How do you lay a helix against a surface that is oily and charged at once? This site on a 3'-5' exonuclease from Hymenoptera mixes aromatic rings with lysines, arginines and acidic groups, spread over helices and loops. A binder has to cover the rings without stranding the polar groups beside them. Every structure and outcome here is a model's prediction, and none comes from experiment.

The target sequence is: MTTRAGRLGKEEVPEGPEGSVGLRRSPRNLPQHLKEKLEQRKPEREPDIKTLPPIVFEGRIRFADDFFDCAQICDDLLQEVRRSEKEIVPIGFDLEWPFNFQTGSGKTALVQICLENSACYLLYVYSLKKLPAAFVELLHHPKVKLVGVNVKNDVWKLGRDFKEFPAQKVVENNCLDCGTYANQVLKRSCRWSLEKLTAYLLKKKINKDPEVRMSRWHIQPLSDVQKSYAATDAYVSLLLYTTIQEKAVAIEKENQNDENSLNPSI

We start from this 73-residue minibinder: SKQELEELLSFLEIQLEDTEMRLKYAKRKFKEAKKSGDKKEAKIAKKQIKILKKRAVELKEEIKEVEEELEQV

In silico complex, binder last:
Amino acid sequence: MTTRAGRLGKEEVPEGPEGSVGLRRSPRNLPQHLKEKLEQRKPEREPDIKTLPPIVFEGRIRFADDFFDCAQICDDLLQEVRRSEKEIVPIGFDLEWPFNFQTGSGKTALVQICLENSACYLLYVYSLKKLPAAFVELLHHPKVKLVGVNVKNDVWKLGRDFKEFPAQKVVENNCLDCGTYANQVLKRSCRWSLEKLTAYLLKKKINKDPEVRMSRWHIQPLSDVQKSYAATDAYVSLLLYTTIQEKAVAIEKENQNDENSLNPSI
Amino acid sequence: SKQELEELLSFLEIQLEDTEMRLKYAKRKFKEAKKSGDKKEAKIAKKQIKILKKRAVELKEEIKEVEEELEQV
Repeated sequence: MTTRAGRLGKEEVPEGPEGSVGLRRSPRNLPQHLKEKLEQRKPEREPDIKTLPPIVFEGRIRFADDFFDCAQICDDLLQEVRRSEKEIVPIGFDLEWPFNFQTGSGKTALVQICLENSACYLLYVYSLKKLPAAFVELLHHPKVKLVGVNVKNDVWKLGRDFKEFPAQKVVENNCLDCGTYANQVLKRSCRWSLEKLTAYLLKKKINKDPEVRMSRWHIQPLSDVQKSYAATDAYVSLLLYTTIQEKAVAIEKENQNDENSLNPSI
Repeated sequence: SKQELEELLSFLEIQLEDTEMRLKYAKRKFKEAKKSGDKKEAKIAKKQIKILKKRAVELKEEIKEVEEELEQV
């Protein structure tokens, strides 16, 4: 089962061979004095993730496994988005799918949506021939940003797995990558994984139990452990966004030195 | 087109990430089977490692080619 493993390409992916051969146009082919300067600046060390306390979603998990229940949940969420006074409604977003050793990653089995810290919605979509219209409208609503690490890859996967899903428009208009956002706010150029960013910003570790991560997500019933795992990753994606946003506000407040100029909500 | 290359890159990246995680797990299973003397499980894991290693190399090469094409678009 690929689980979040495909998503765990959010772990830093080794770049191709670099630096020692003049065939590349990367900063890694820098003159010696620049290499020495960069080494003195040393990249921030990875936290020892094994020692961090775990993060688990402890709110309400709502699970739907047929078309009408999925449609009803999405309609309720869409109305919540419409009523929201926020200019941007972030949605923690994640997928799970099975893996076959011969053919690779399978069709999306589970969609996880976290709109608020208190509730996460798990939509079992493996058996659906079409996604509900309310789901599609929710994901490309003008106020919605799907948040997470490498979240555009999940949106492209939905487009491959469900013909009616407008993946290109959602990728263009409705995605906000937490790794990219973190780099902008913190003035860094790291390649973040969900695990590394969670450790860095939240001082927590996500569950990496391979028995769960690589489980057969397409086989019902899903266990409570699978549901908790899936909900946690969507929740963490939302929490990372809100944490980065809070840091951006705090940085702006420090620069302005004005208590009344910042909006602490978000 | 750029759109088609971006979609292909996304597909390849997901396949690579899944493959590399499965490879890491298969290596752990091989090690455990060798320690426990389970020759049947060790043989299965060894076959999986070989398949996954080859696939990962191929995926990395394809990703590099697509990334180079995207730079030209």

Its first helix runs from the target's Q168, past W156 and W97, to M214, while its second rests on the target's F99 and F101. Each mutant is compared with the template, the best design so far. Swaps always name binder residues.

We begin with E6V and D18G, which make a far poorer predicted binder. E6 only grazes the target's W156, but D18 hydrogen-bonds to the target's W97 and S105, and glycine has no side chain to do that. This is the likelier cause, although the mutant has no reliable pose to inspect.

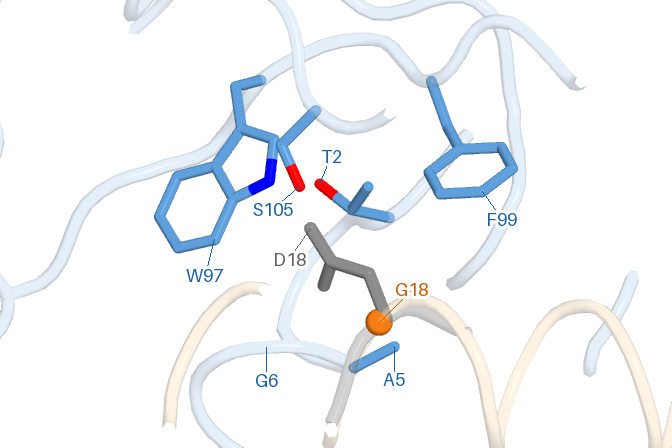
D18G near the target's W97, F99 and S105, overlaid on the template's pose, with the old side chain gray, the new one orange and target residues blue. Here and below, any dashes link polar atoms that lie close in one sampled model; the discussion ignores those that don't recur across predictions.

With S10V and T19Y, we get a much poorer predicted binder, again without a dependable pose. S10 hydrogen-bonds to the target's N153 and lies against W156, where branched valine may be too wide. Tyrosine also adds bulk where T19 just brushes the target's F99.

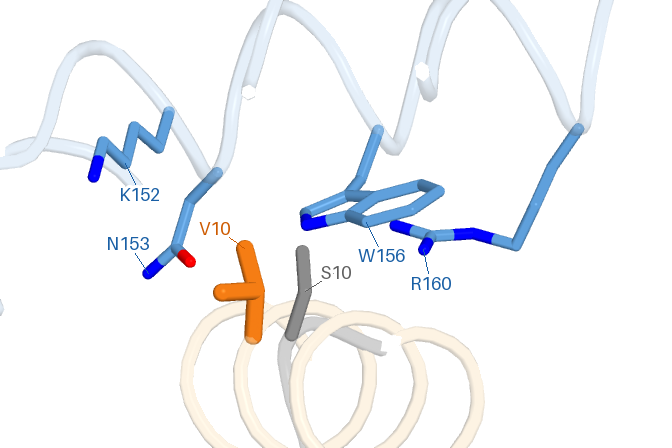
S10V beside the target's N153 and W156, overlaid on the template's pose.

E6L, F11D and R55I together give a far poorer predicted binder. In the template, F11 leans on the target's R160, and R55, in the second helix, hydrogen-bonds to the target's backbone at F101 and Q102. Isoleucine cannot make those bonds, but with no settled pose we cannot apportion blame.

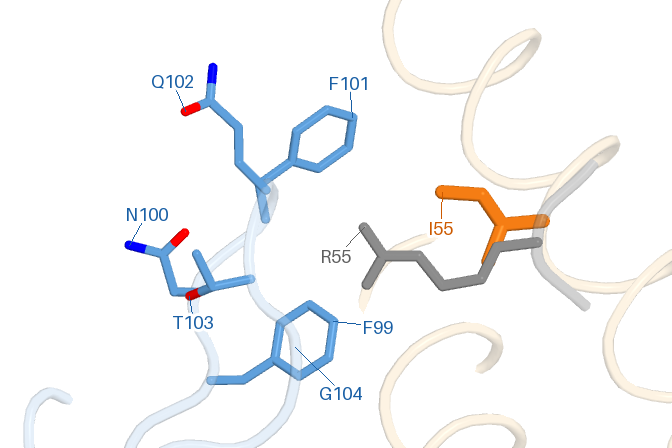
R55I beside the target's F101 and Q102.

The mutant with E6Y, R22Q and Q48V is a much poorer predicted binder. R22 lies on the target's F99 and hydrogen-bonds to the M214 backbone, while Q48 touches the target's F101. Both become shorter, yet the pose is uncertain and the old contacts don't single out a cause.

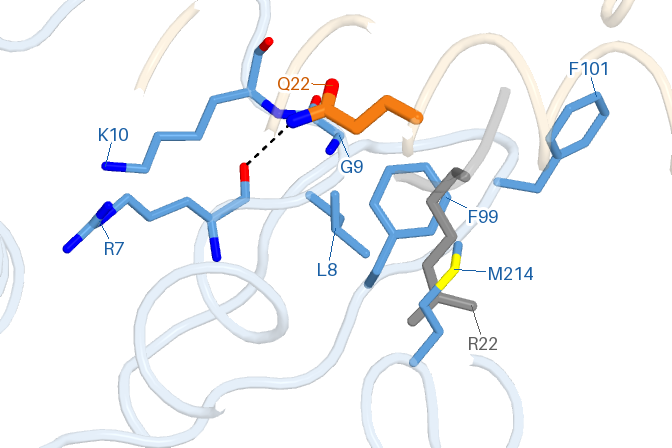
R22Q near the target's F99, F101 and M214.

Now take M21F and L52I: a far poorer predicted binder, with no convincing placement. Flexible M21 fits among the target's L8, R213 and M214, and L52 covers its F99 and F101. Both swaps stay hydrophobic, so shape may be what matters.

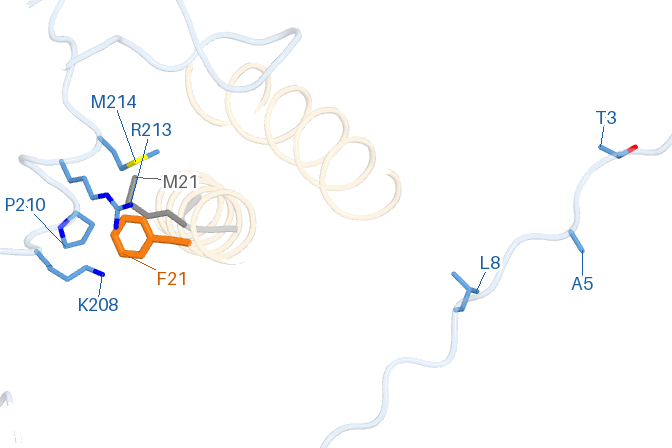
M21F among the target's L8, P210, R213 and M214.

Combining E6R with Y25E yields a much poorer predicted binder that cannot be placed with confidence. Y25 covers the target's P210 and M214 and hydrogen-bonds to its E211. Glutamate gives up the ring and would put one negative charge near another, a plausible penalty.

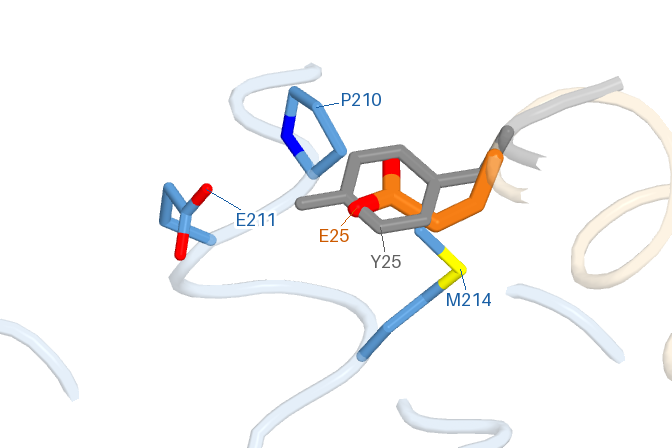
Y25E by the target's P210, E211 and M214, overlaid on the template's pose.

Q3M, I14V and Q15S produce a far poorer predicted binder, also lacking a firm pose. Q3 hydrogen-bonds to the target's Q168, Q15 reaches its S105 backbone, and I14 packs against its W97, N153 and K157. Removing one polar group and shortening the other side chains may loosen this whole stretch.

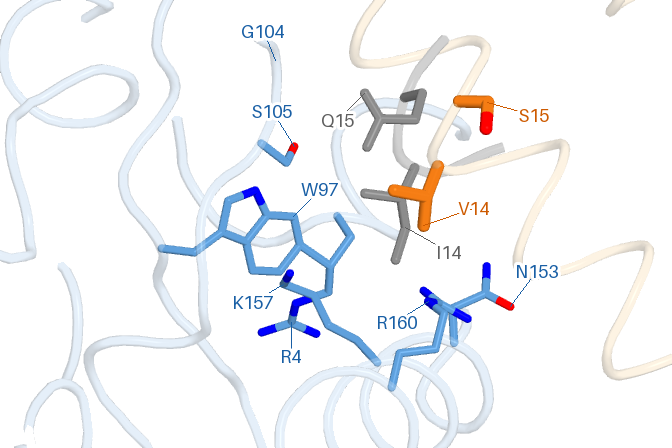
I14V and Q15S near the target's W97, S105, N153 and K157.

The mutant with E6M, F11G and R22G is a far better predicted binder, and it becomes the template. M6 grazes the target's W156 much as glutamate did, while the glycines give up the packing on its R160, F99 and M214. Hydrogen bonds from the binder's E7, Q15 and Y25 disappear too.

The gains lie elsewhere. The binder's D18 forms a salt bridge with the target's R213, and its M21 and K24 settle on the target's P210. Glycine usually destabilizes a helix, but shedding bulk here may let it seat differently. We cannot credit any one swap.

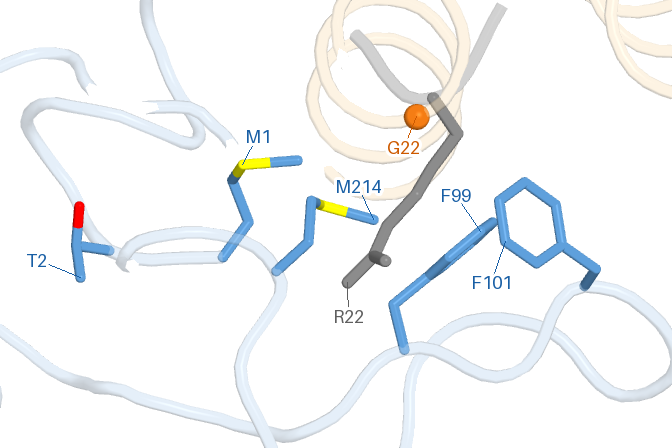
R22G near the target's F99, F101 and M214.

On this template, I14W with Y25F is a much poorer predicted binder, with no trustworthy pose. Phenylalanine keeps the ring that lies on the target's F101, P210, E211 and M214. Tryptophan is the larger change, and may not fit where I14 meets the target's W97 and N153.

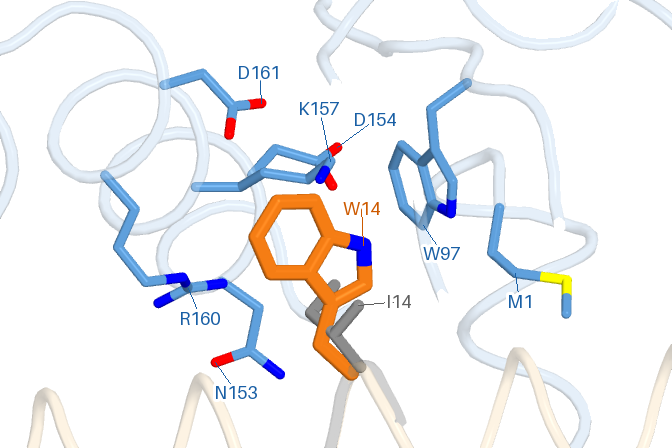
I14W near the target's W97, N153 and K157, overlaid on the template's pose.

Pair I14W with S10D, and the result is a far poorer predicted binder whose placement is unresolved. Aspartate adds size and charge where S10 meets the target's N153 and W156. One helical turn away, tryptophan probably crowds the same patch.

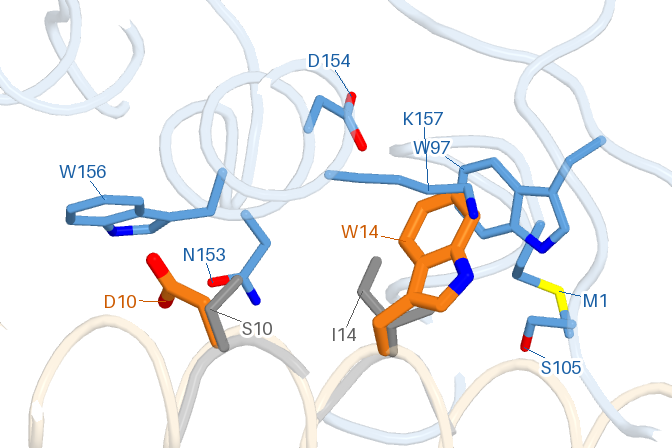
I14W and S10D by the target's W97, N153 and W156, overlaid on the template's pose.

S10N, I14F and I51V make a much poorer predicted binder, without a clear pose. I51 has no lasting contact with the target, so suspicion falls on the larger side chains at 10 and 14, both facing the target's N153.

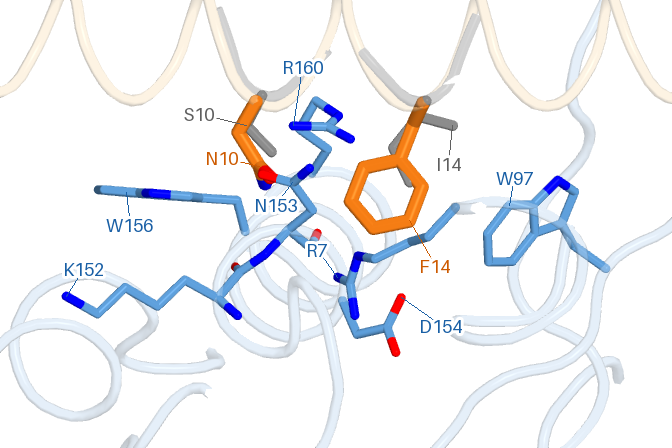
I14F and S10N by the target's W97, N153 and W156, overlaid on the template's pose.

From E17M, M21I and G22I comes a far poorer predicted binder, with no secure pose. E17, which touches the target's M1, loses its charge. Branched isoleucine replaces the methionine lying on the target's P210, R213 and M214, and also fills the space at 22. Either could obstruct the helix.

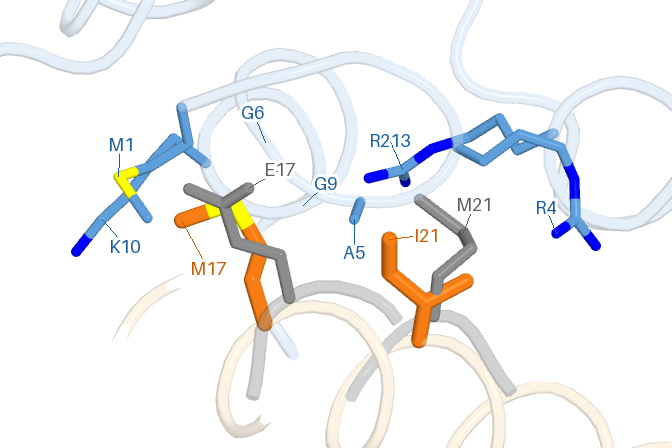
M21I and E17M near the target's M1, A5 and R213.

The mutant with D18E, E20Q and M21F is a poorer predicted binder. E18 keeps the hydrogen bonds to the target's W97 and S105, but loses the R213 salt bridge and the packing on W97. F21 retains methionine's partners and adds the target's K208, while position 20 stays clear of the target. Aspartate's shorter reach may suit this spot, though the swaps are not separated.

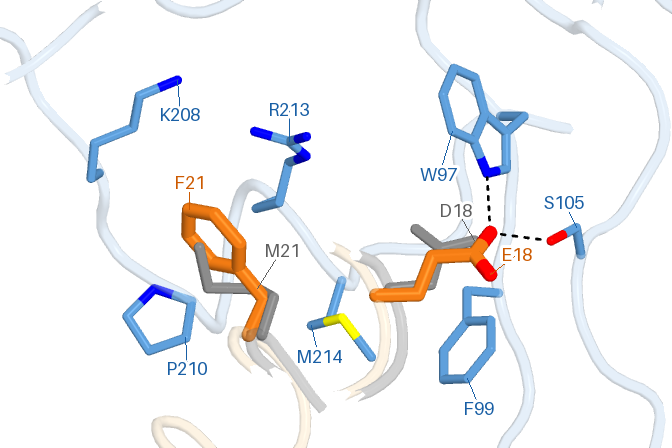
D18E and M21F among the target's W97, S105, K208 and R213.

With E7Q and I14W we have a far poorer predicted binder, and the pose shifts. W14 packs on the target's W97, N153 and K157, and Q7 trades the target's W156 for a hydrogen bond to N153. The binder's E13 and L52 gain contacts, but its Q3 and S10 lose their packing on the target's Q168, N153 and W156. The large ring seems to be accommodated by displacing the helix.

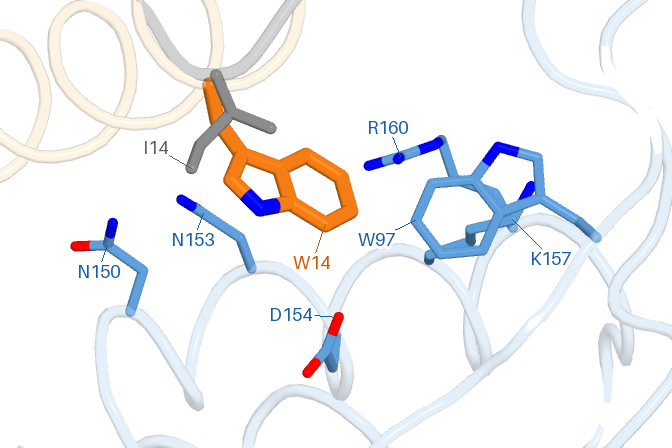
I14W by the target's W97, N153 and K157, with the old binder overlaid on the new pose.

E7D with S10A gives a better predicted binder, and both swaps are kept. D7 stays on the target's W156 and adds a salt bridge and a backbone hydrogen bond with its R160. A10 loses serine's hydrogen bond but still packs on the target's N153 and W156, and the binder's M6 now rests on W156 as well. Smallness may matter more than polarity at 10, which would fit the results with valine, aspartate and asparagine, though no mutant isolates it.

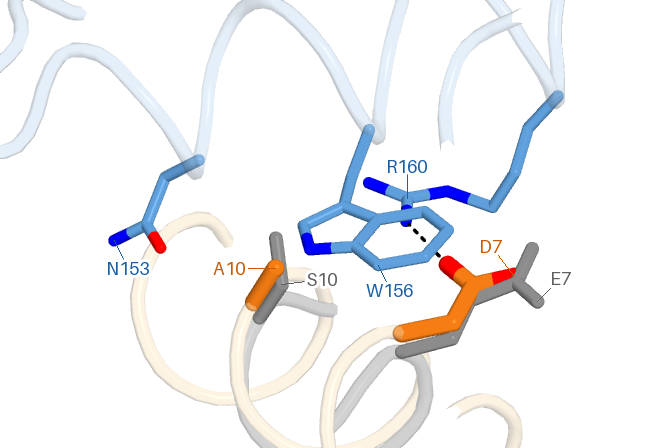
S10A and E7D beside the target's N153, W156 and R160.

That mutant is the best overall. It carries E6M, E7D, S10A, F11G and R22G, has a confidently modelled interface, and is a far better predicted binder than the starting design.

Its sequence is: SKQELMDLLAGLEIQLEDTEMGLKYAKRKFKEAKKSGDKKEAKIAKKQIKILKKRAVELKEEIKEVEEELEQV

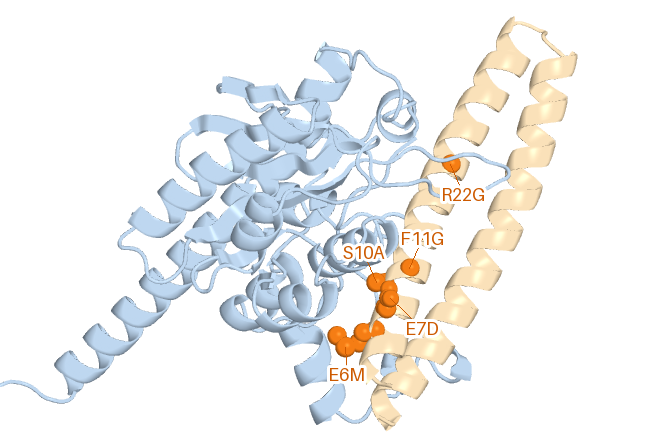
The whole final complex, with the target pale blue, the binder pale orange and side chains that differ from the start as orange spheres.

So what does this target want? The predictions favor a closely seated helix, with a small residue at binder position 10 and isoleucine at 14, against the target's W156, N153 and W97. They favor aspartate at 7 for the target's R160, and at 18 for its W97, S105 and R213. Methionine at 21 and tyrosine at 25 cover the target's patch around P210 and M214, while Q48 and L52 of the second helix rest on its F101. Methionine at 6 and glycines at 11 and 22 are favored as a set.

The predictions argue against aromatic rings at 14, anything larger than serine at 10, a ring or early branch at 21, and an acid at 25. Because every mutant combines swaps, these are inferences, best supported at 10 and 14, where several different replacements point the same way.